# Antibody mutations at a CbiX/SirB interface

The target is a CbiX/SirB N-terminal domain-containing protein from Alloalcanivorax.

Target sequence: MRKALLIMAHGSRAEAANEEFKALVDAVAETTREDYAAVLPCFLELARPSLQEALQQLEHQPVDTVYVYPLFFNNGKHVATDIPAQVEEARERHPHLTIELLEYFGTAPGLASLVREHIAGQ

Starting antibody Fv, with heavy (HC) and light (LC) chains each numbered sequentially: VH: QVQLVQSGAEVKKPGSSVKVSCKASGGNFKKSQIHWVRQAPGQGLEWMGIIYVGNGKTYYNQRFKGRVTITADESTSTAYMELSSLRSEDTAVYYCARLTYDPELFRTKMVWGQGTLVTVSS VL: DIVMTQTPLSLSVTPGQPASISCRSSQSLLSSDGKSYLHWYLQKPGQSPQLLIYEASNRDSGVPDRFSGSGSGTDFTLKISRVEAEDVGVYYCMQDWSWPLTFGQGTKLEIK

The two are predicted to dock like this:
Amino acid sequence: MRKALLIMAHGSRAEAANEEFKALVDAVAETTREDYAAVLPCFLELARPSLQEALQQLEHQPVDTVYVYPLFFNNGKHVATDIPAQVEEARERHPHLTIELLEYFGTAPGLASLVREHIAGQ
Amino acid sequence: QVQLVQSGAEVKKPGSSVKVSCKASGGNFKKSQIHWVRQAPGQGLEWMGIIYVGNGKTYYNQRFKGRVTITADESTSTAYMELSSLRSEDTAVYYCARLTYDPELFRTKMVWGQGTLVTVSS
Amino acid sequence: DIVMTQTPLSLSVTPGQPASISCRSSQSLLSSDGKSYLHWYLQKPGQSPQLLIYEASNRDSGVPDRFSGSGSGTDFTLKISRVEAEDVGVYYCMQDWSWPLTFGQGTKLEIK
């Protein structure tokens, strides 16, 4: 298995929020172990690691393909512009890697059903 | 502690080949990136290429394309650089350098071997 | 390839006096993470290069505080506030923003 997944959040000055996100990424990693050699968190801003720092960490692993997954709800400026710009920079800086930007979380086909089920269970 | 120990000095005739070895100790060799850099007498540093030991991928400076081959042997933790069709201007000190990751700084750091003098003369 | 240009190529400095070395890249080395991927190395006579400054302005462990780096983007400076005899050697800037890695021509520092 020679692919990695980077799950990206915006980042927060509140460390508790960043730790909550990292815990989610760990949970995803547990359920995707057979699919990815590495599953790591990264942040657009305000927290570490950045996308570039996460990619530097991956250079020490036998990975040739990296998927970037924005865990964002809406197609605002960050999803439409900032994240794609960071991914283009990453491709230029790491020509030895195949870096693919995935569709953001808010486009997930089952998202409305997930929201409904979560509300119903409360 | 990471260390790189290179093979000894060599004297070669024009048209021949040289293969310089670089034995690594410390750290995880399979997760290593090994660079080769040369320095002609009284001149600056010139990057020759890199190998990602874990997947065997190589990148070469186009200036050397066709003449340089970089390989690694995981069983001996040794990287090799072979330069063919030697010319007098290939007289230089050849360095291997290993990228190590520093998790406290979220960055990589290059650790250098001691250098190998290759003299090309008739 | 990113071309790195150093000035001056040679310095002769009286002990205790300051020294300043410039490095300019042919394109920006500033990443979206806010770091400039520009590093300074010192190669003392007969030795391998050793890291002094990483990411434009951060001293490596054990490097005396008389060394400082500054700059961002394309223009970078290494300063030595008071040159000492042990500072003799050739100083290189290097970029690892992208492959191939490229170095400046080097600046030879001597004591006069």

All structures and outcomes here come from computation, and none has been checked by experiment.

## CDR-H3 and CDR-L1 along the target's helices

Round 1. In CDR-H3, HC T100 grazes target H60 and HC Y101 rests against target Q57 and H60. In CDR-L1, LC D33 touches target Q52, near the like-charged E53. What do HC T100→S, HC Y101→K and LC D33→K do together?

Prediction: The variant ranks far lower, so the starting design remains the parent, the best design so far. No reliable pose emerges. Losing the aromatic ring may contribute, but the mutations cannot be judged separately.

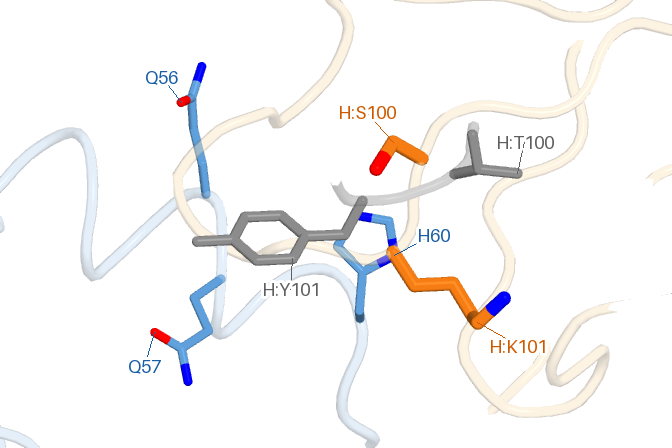
HC Y101→K and T100→S overlaid on the parent's pose near target Q56, Q57 and H60, with old side chains gray, new ones orange and target residues blue. Here and below, any dashes link polar atoms that lie close in one sampled model; the description keeps to bonds found in a majority of the models.

Round 2. How does HC Y101→W fare, replacing the ring that lies against target Q57 and H60?

Prediction: It ranks higher and becomes the parent. Tryptophan keeps both contacts and reaches target Q56, suggesting that its broader ring covers this helix more fully. Elsewhere, HC Y52 and T108 gain hydrogen bonds to the target, while HC Y59 loses one.

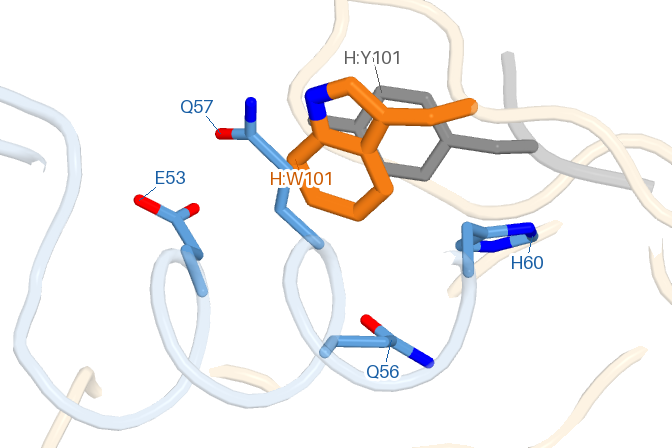
HC Y101→W with target E53, Q56, Q57 and H60.

Round 3. LC S32 touches target Q86 and hydrogen-bonds to target E89 through both side chain and backbone. What follows from LC S32→I?

Prediction: The mutation is predicted to weaken binding and is dropped. Isoleucine contacts target A85, Q86 and E89 and keeps the backbone bond. The added packing probably fails to repay the loss of a hydroxyl partner for the glutamate.

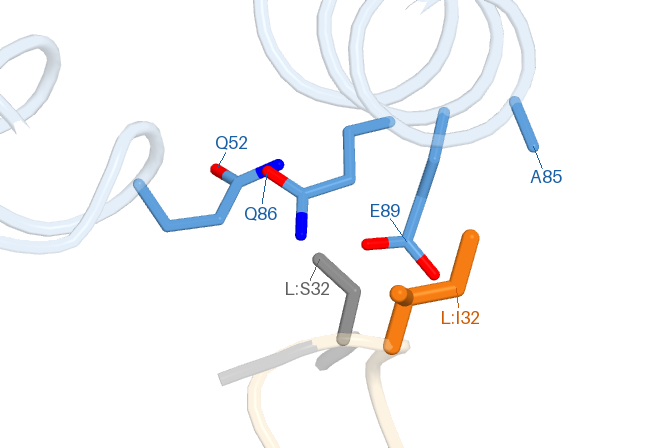
LC S32→I with target Q52, A85, Q86 and E89.

Round 4. LC S31 hydrogen-bonds to target E89 and R93. What is the effect of LC S31→A?

Prediction: The rank is essentially unchanged, and the parent keeps serine. Alanine only brushes target Q52, E89 and R93, while LC Y37 gains a hydrogen bond to target Q56. This hydroxyl appears dispensable.

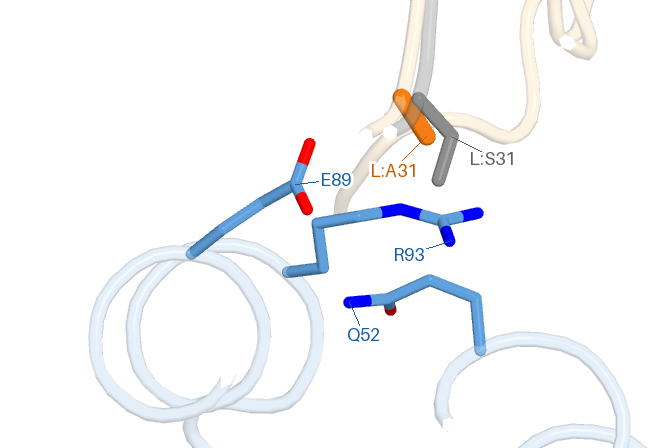
LC S31→A with target Q52, E89 and R93.

Round 5. What if the same partner of target E89 and R93 undergoes LC S31→G?

Prediction: Glycine ranks far worse and is not kept. There is no dependable pose to explain why. Since alanine is tolerated, extra loop flexibility is a likelier cause than the missing hydrogen bonds.

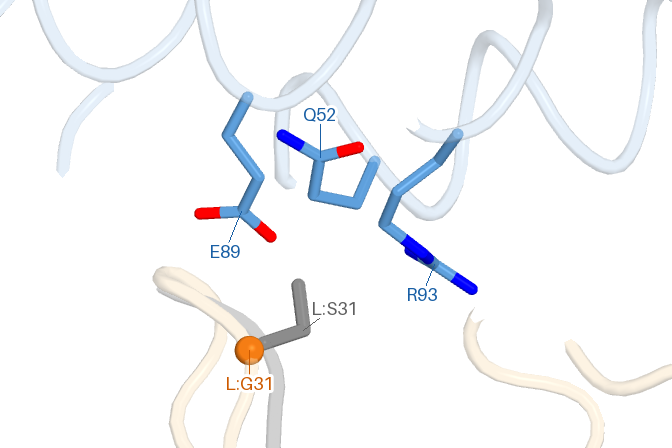
LC S31→G with target Q52, E89 and R93.

Round 6. HC F106, in CDR-H3, sits against target R48, P49 and E53. How does HC F106→Y compare?

Prediction: The two rank about level, and phenylalanine stays. Tyrosine meets the same residues, so its hydroxyl seems to add little.

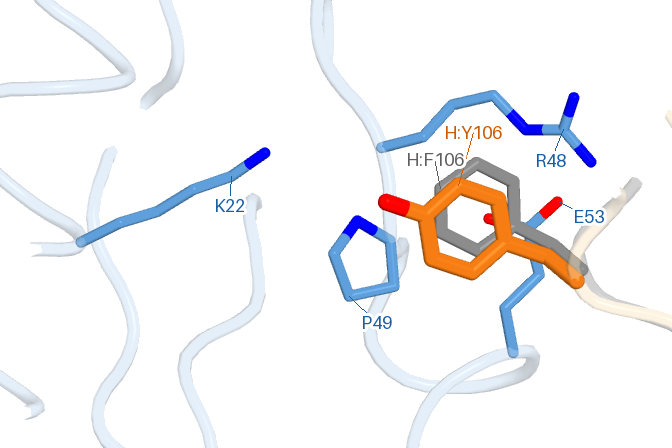
HC F106→Y with target K22, R48, P49 and E53.

Round 7. At that same contact with target R48, P49 and E53, what does HC F106→Q do?

Prediction: The result is a much poorer predicted binder, with no trustworthy pose, and is discarded. With both rings accepted here, the patch around target P49 probably prefers a flat aromatic surface to a flexible amide.

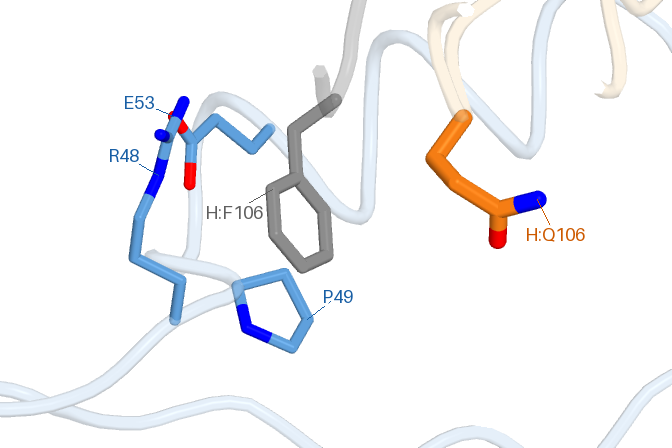
HC F106→Q overlaid on the parent's pose near target R48, P49 and E53.

## CDR-L3, CDR-H1 and CDR-H2

Round 8. LC S98, in CDR-L3, makes glancing contact with target R93. What comes of LC S98→D?

Prediction: It ranks far lower, leaving the parent in place. The complex cannot be modelled with confidence, but repulsion from nearby target E92 is a plausible cause.

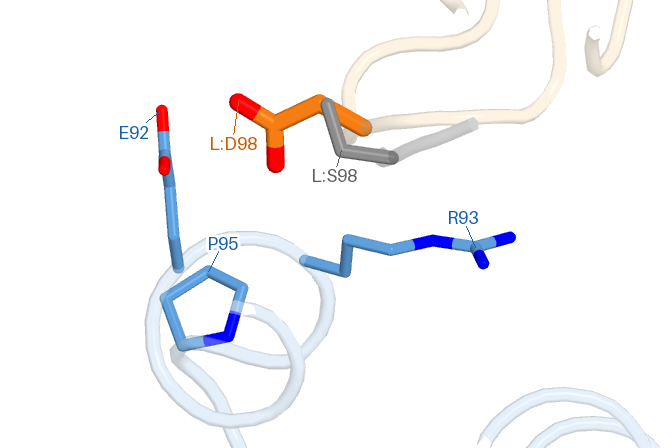
LC S98→D overlaid on the parent's pose near target E92, R93 and P95.

Round 9. HC Q33, in CDR-H1, hydrogen-bonds to the backbone of target E59. LC W97 lies across target E89, E92 and R93, and LC S98 skims R93. How do HC Q33→I, LC W97→Y and LC S98→K fare together?

Prediction: This much better predicted binder becomes the parent. HC I33 nestles against target E59 and H60. LC Y97 still contacts target E89 and R93 and adds a hydrogen bond to E89, while LC K98 forms a salt bridge with target E92. A preference for positive charge there would fit the aspartate result, though no single mutation can take the credit.

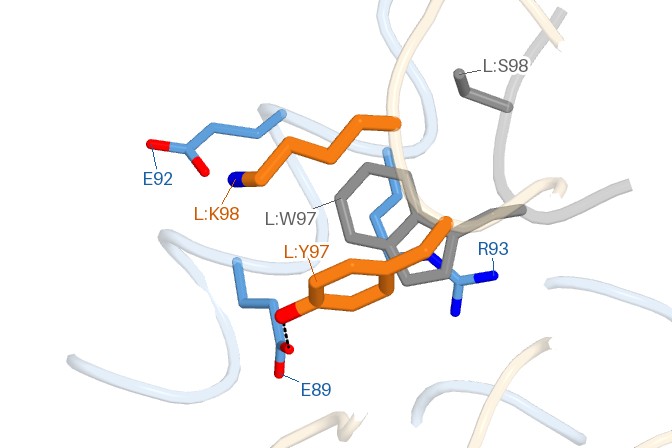
LC W97→Y and S98→K with target E89, E92 and R93.

Round 10. In CDR-H2, HC N55 hydrogen-bonds to the backbone of target V63, and HC Y59 leans on target P95. LC Y97 engages target E89 and R93. What happens with HC N55→Y, HC Y59→V and LC Y97→R?

Prediction: The combination ranks worse and is set aside. HC Y55 bonds to the target backbone at Q61 and V63 and touches D64, H96 and L97. However, HC V59 hardly reaches target P95, and LC R97 forms a salt bridge with target E89 but leaves R93. The lost aromatic contacts may outweigh the gains.

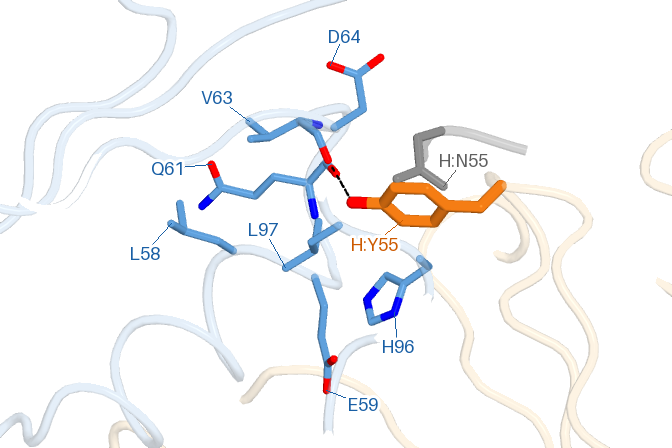
HC N55→Y with target Q61, V63, D64, H96 and L97.

Round 11. HC Y52, in CDR-H2, rests on target E59 and H96, HC N55 bonds to target V63, and LC S31 bonds to target E89. What do HC Y52→S, HC N55→M and LC S31→R bring?

Prediction: They are predicted to weaken binding greatly, so the parent stands. HC S52 scarcely meets target E59, HC M55 contacts target R2, P62, V63 and D64, and LC R31 makes a salt bridge with target E92. Removing the tyrosine ring may leave a gap, although its effect is not isolated.

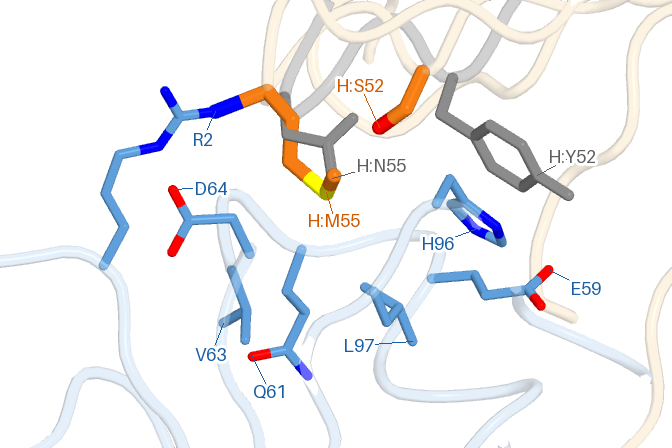
HC N55→M and Y52→S with target R2, E59, V63, D64 and H96.

## CDR-H3 and its light-chain neighbours

Round 12. In CDR-H3, HC L99 lightly touches target H60, and HC W101 covers target Q56, Q57 and H60. LC Y37, in CDR-L1, lies against target R93. Where do HC L99→K, HC W101→K and LC Y37→D leave the design?

Prediction: It ranks far worse, and the mutations are dropped. HC K99 forms a salt bridge with target E59, as does LC D37 with target R93, but HC K101 retains only target H60. Burying charges means stripping away their water, so these pairs probably cannot replace the lost ring packing.

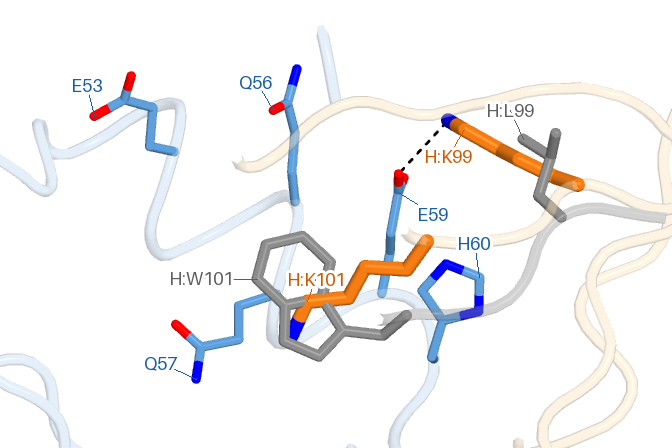
HC W101→K and L99→K with target E53, Q56, Q57, E59 and H60.

Round 13. HC W101 spans target Q56, Q57 and H60, LC S32 hydrogen-bonds to target E89, and LC D33 touches target Q52. What results from HC W101→L, LC S32→R and LC D33→L?

Prediction: A far poorer predicted binder results, with no credible pose, and the parent is retained. Earlier rounds point to the lost ring and serine hydroxyl as possible causes.

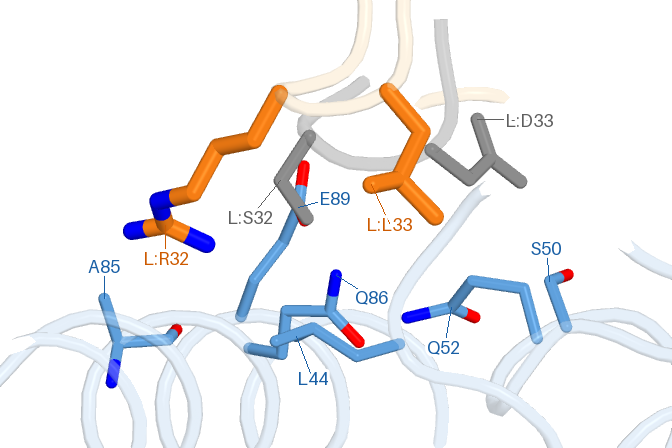
LC S32→R and D33→L overlaid on the parent's pose near target S50, Q52, Q86 and E89.

Round 14. HC M110, in CDR-H3, has no lasting contact with the target. How does HC M110→I fare?

Prediction: It is predicted to strengthen binding and is carried forward. Isoleucine makes no consistent target contact either, although HC T108 regains a hydrogen bond to target H60. Direct contacts do not explain the gain; the branched side chain may help position the loop.

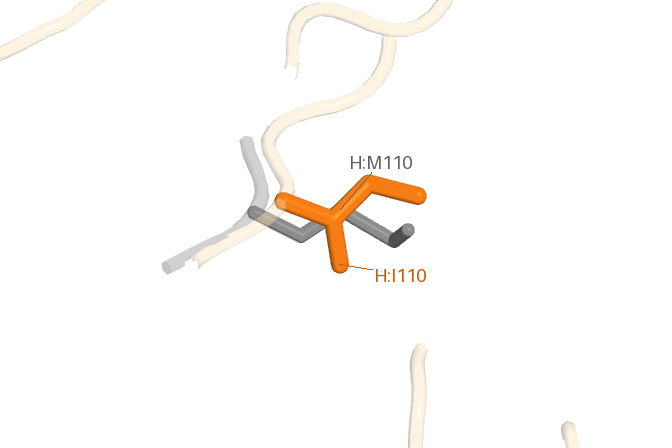
HC M110→I, with no target residue close enough to be drawn.

## The whole interface

The best design ranks far higher than the start and carries HC Q33→I, Y101→W and M110→I with LC W97→Y and S98→K.

Final sequences: VH: QVQLVQSGAEVKKPGSSVKVSCKASGGNFKKSIIHWVRQAPGQGLEWMGIIYVGNGKTYYNQRFKGRVTITADESTSTAYMELSSLRSEDTAVYYCARLTWDPELFRTKIVWGQGTLVTVSS VL: DIVMTQTPLSLSVTPGQPASISCRSSQSLLSSDGKSYLHWYLQKPGQSPQLLIYEASNRDSGVPDRFSGSGSGTDFTLKISRVEAEDVGVYYCMQDYKWPLTFGQGTKLEIK

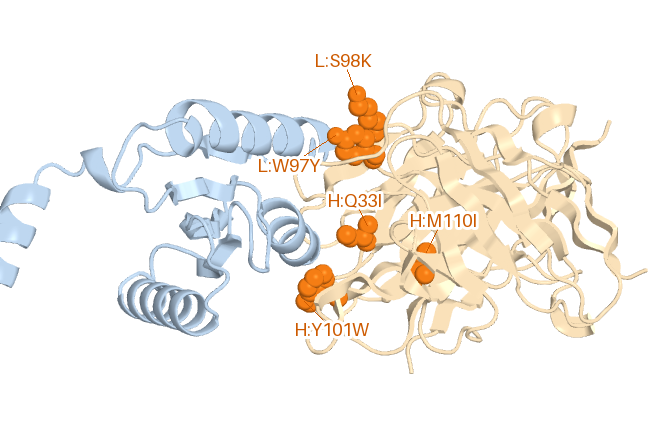
The final complex, with the target pale blue, the binder pale orange and side chains that differ from the start as orange spheres.

The predictions favor aromatic coverage of the target from P49 to H60, with tryptophan at HC 101 and phenylalanine or tyrosine at HC 106, supported indirectly by isoleucine at HC 110. Beside target E89, they favor hydrogen-bonding serine at LC 32 and accept serine or alanine at LC 31.

Evidence from grouped mutations is less certain. It supports nonpolar isoleucine at HC 33 and tyrosines at HC 52, HC 59, LC 37 and LC 97. It also supports lysine at LC 98, although its salt bridge is not among the final model's contacts.

The predictions disfavor glycine at LC 31, isoleucine at LC 32 and aspartate at LC 98. They also weigh against trading interface rings for non-aromatic side chains: every variant that does so ranks lower, even when it gains salt bridges.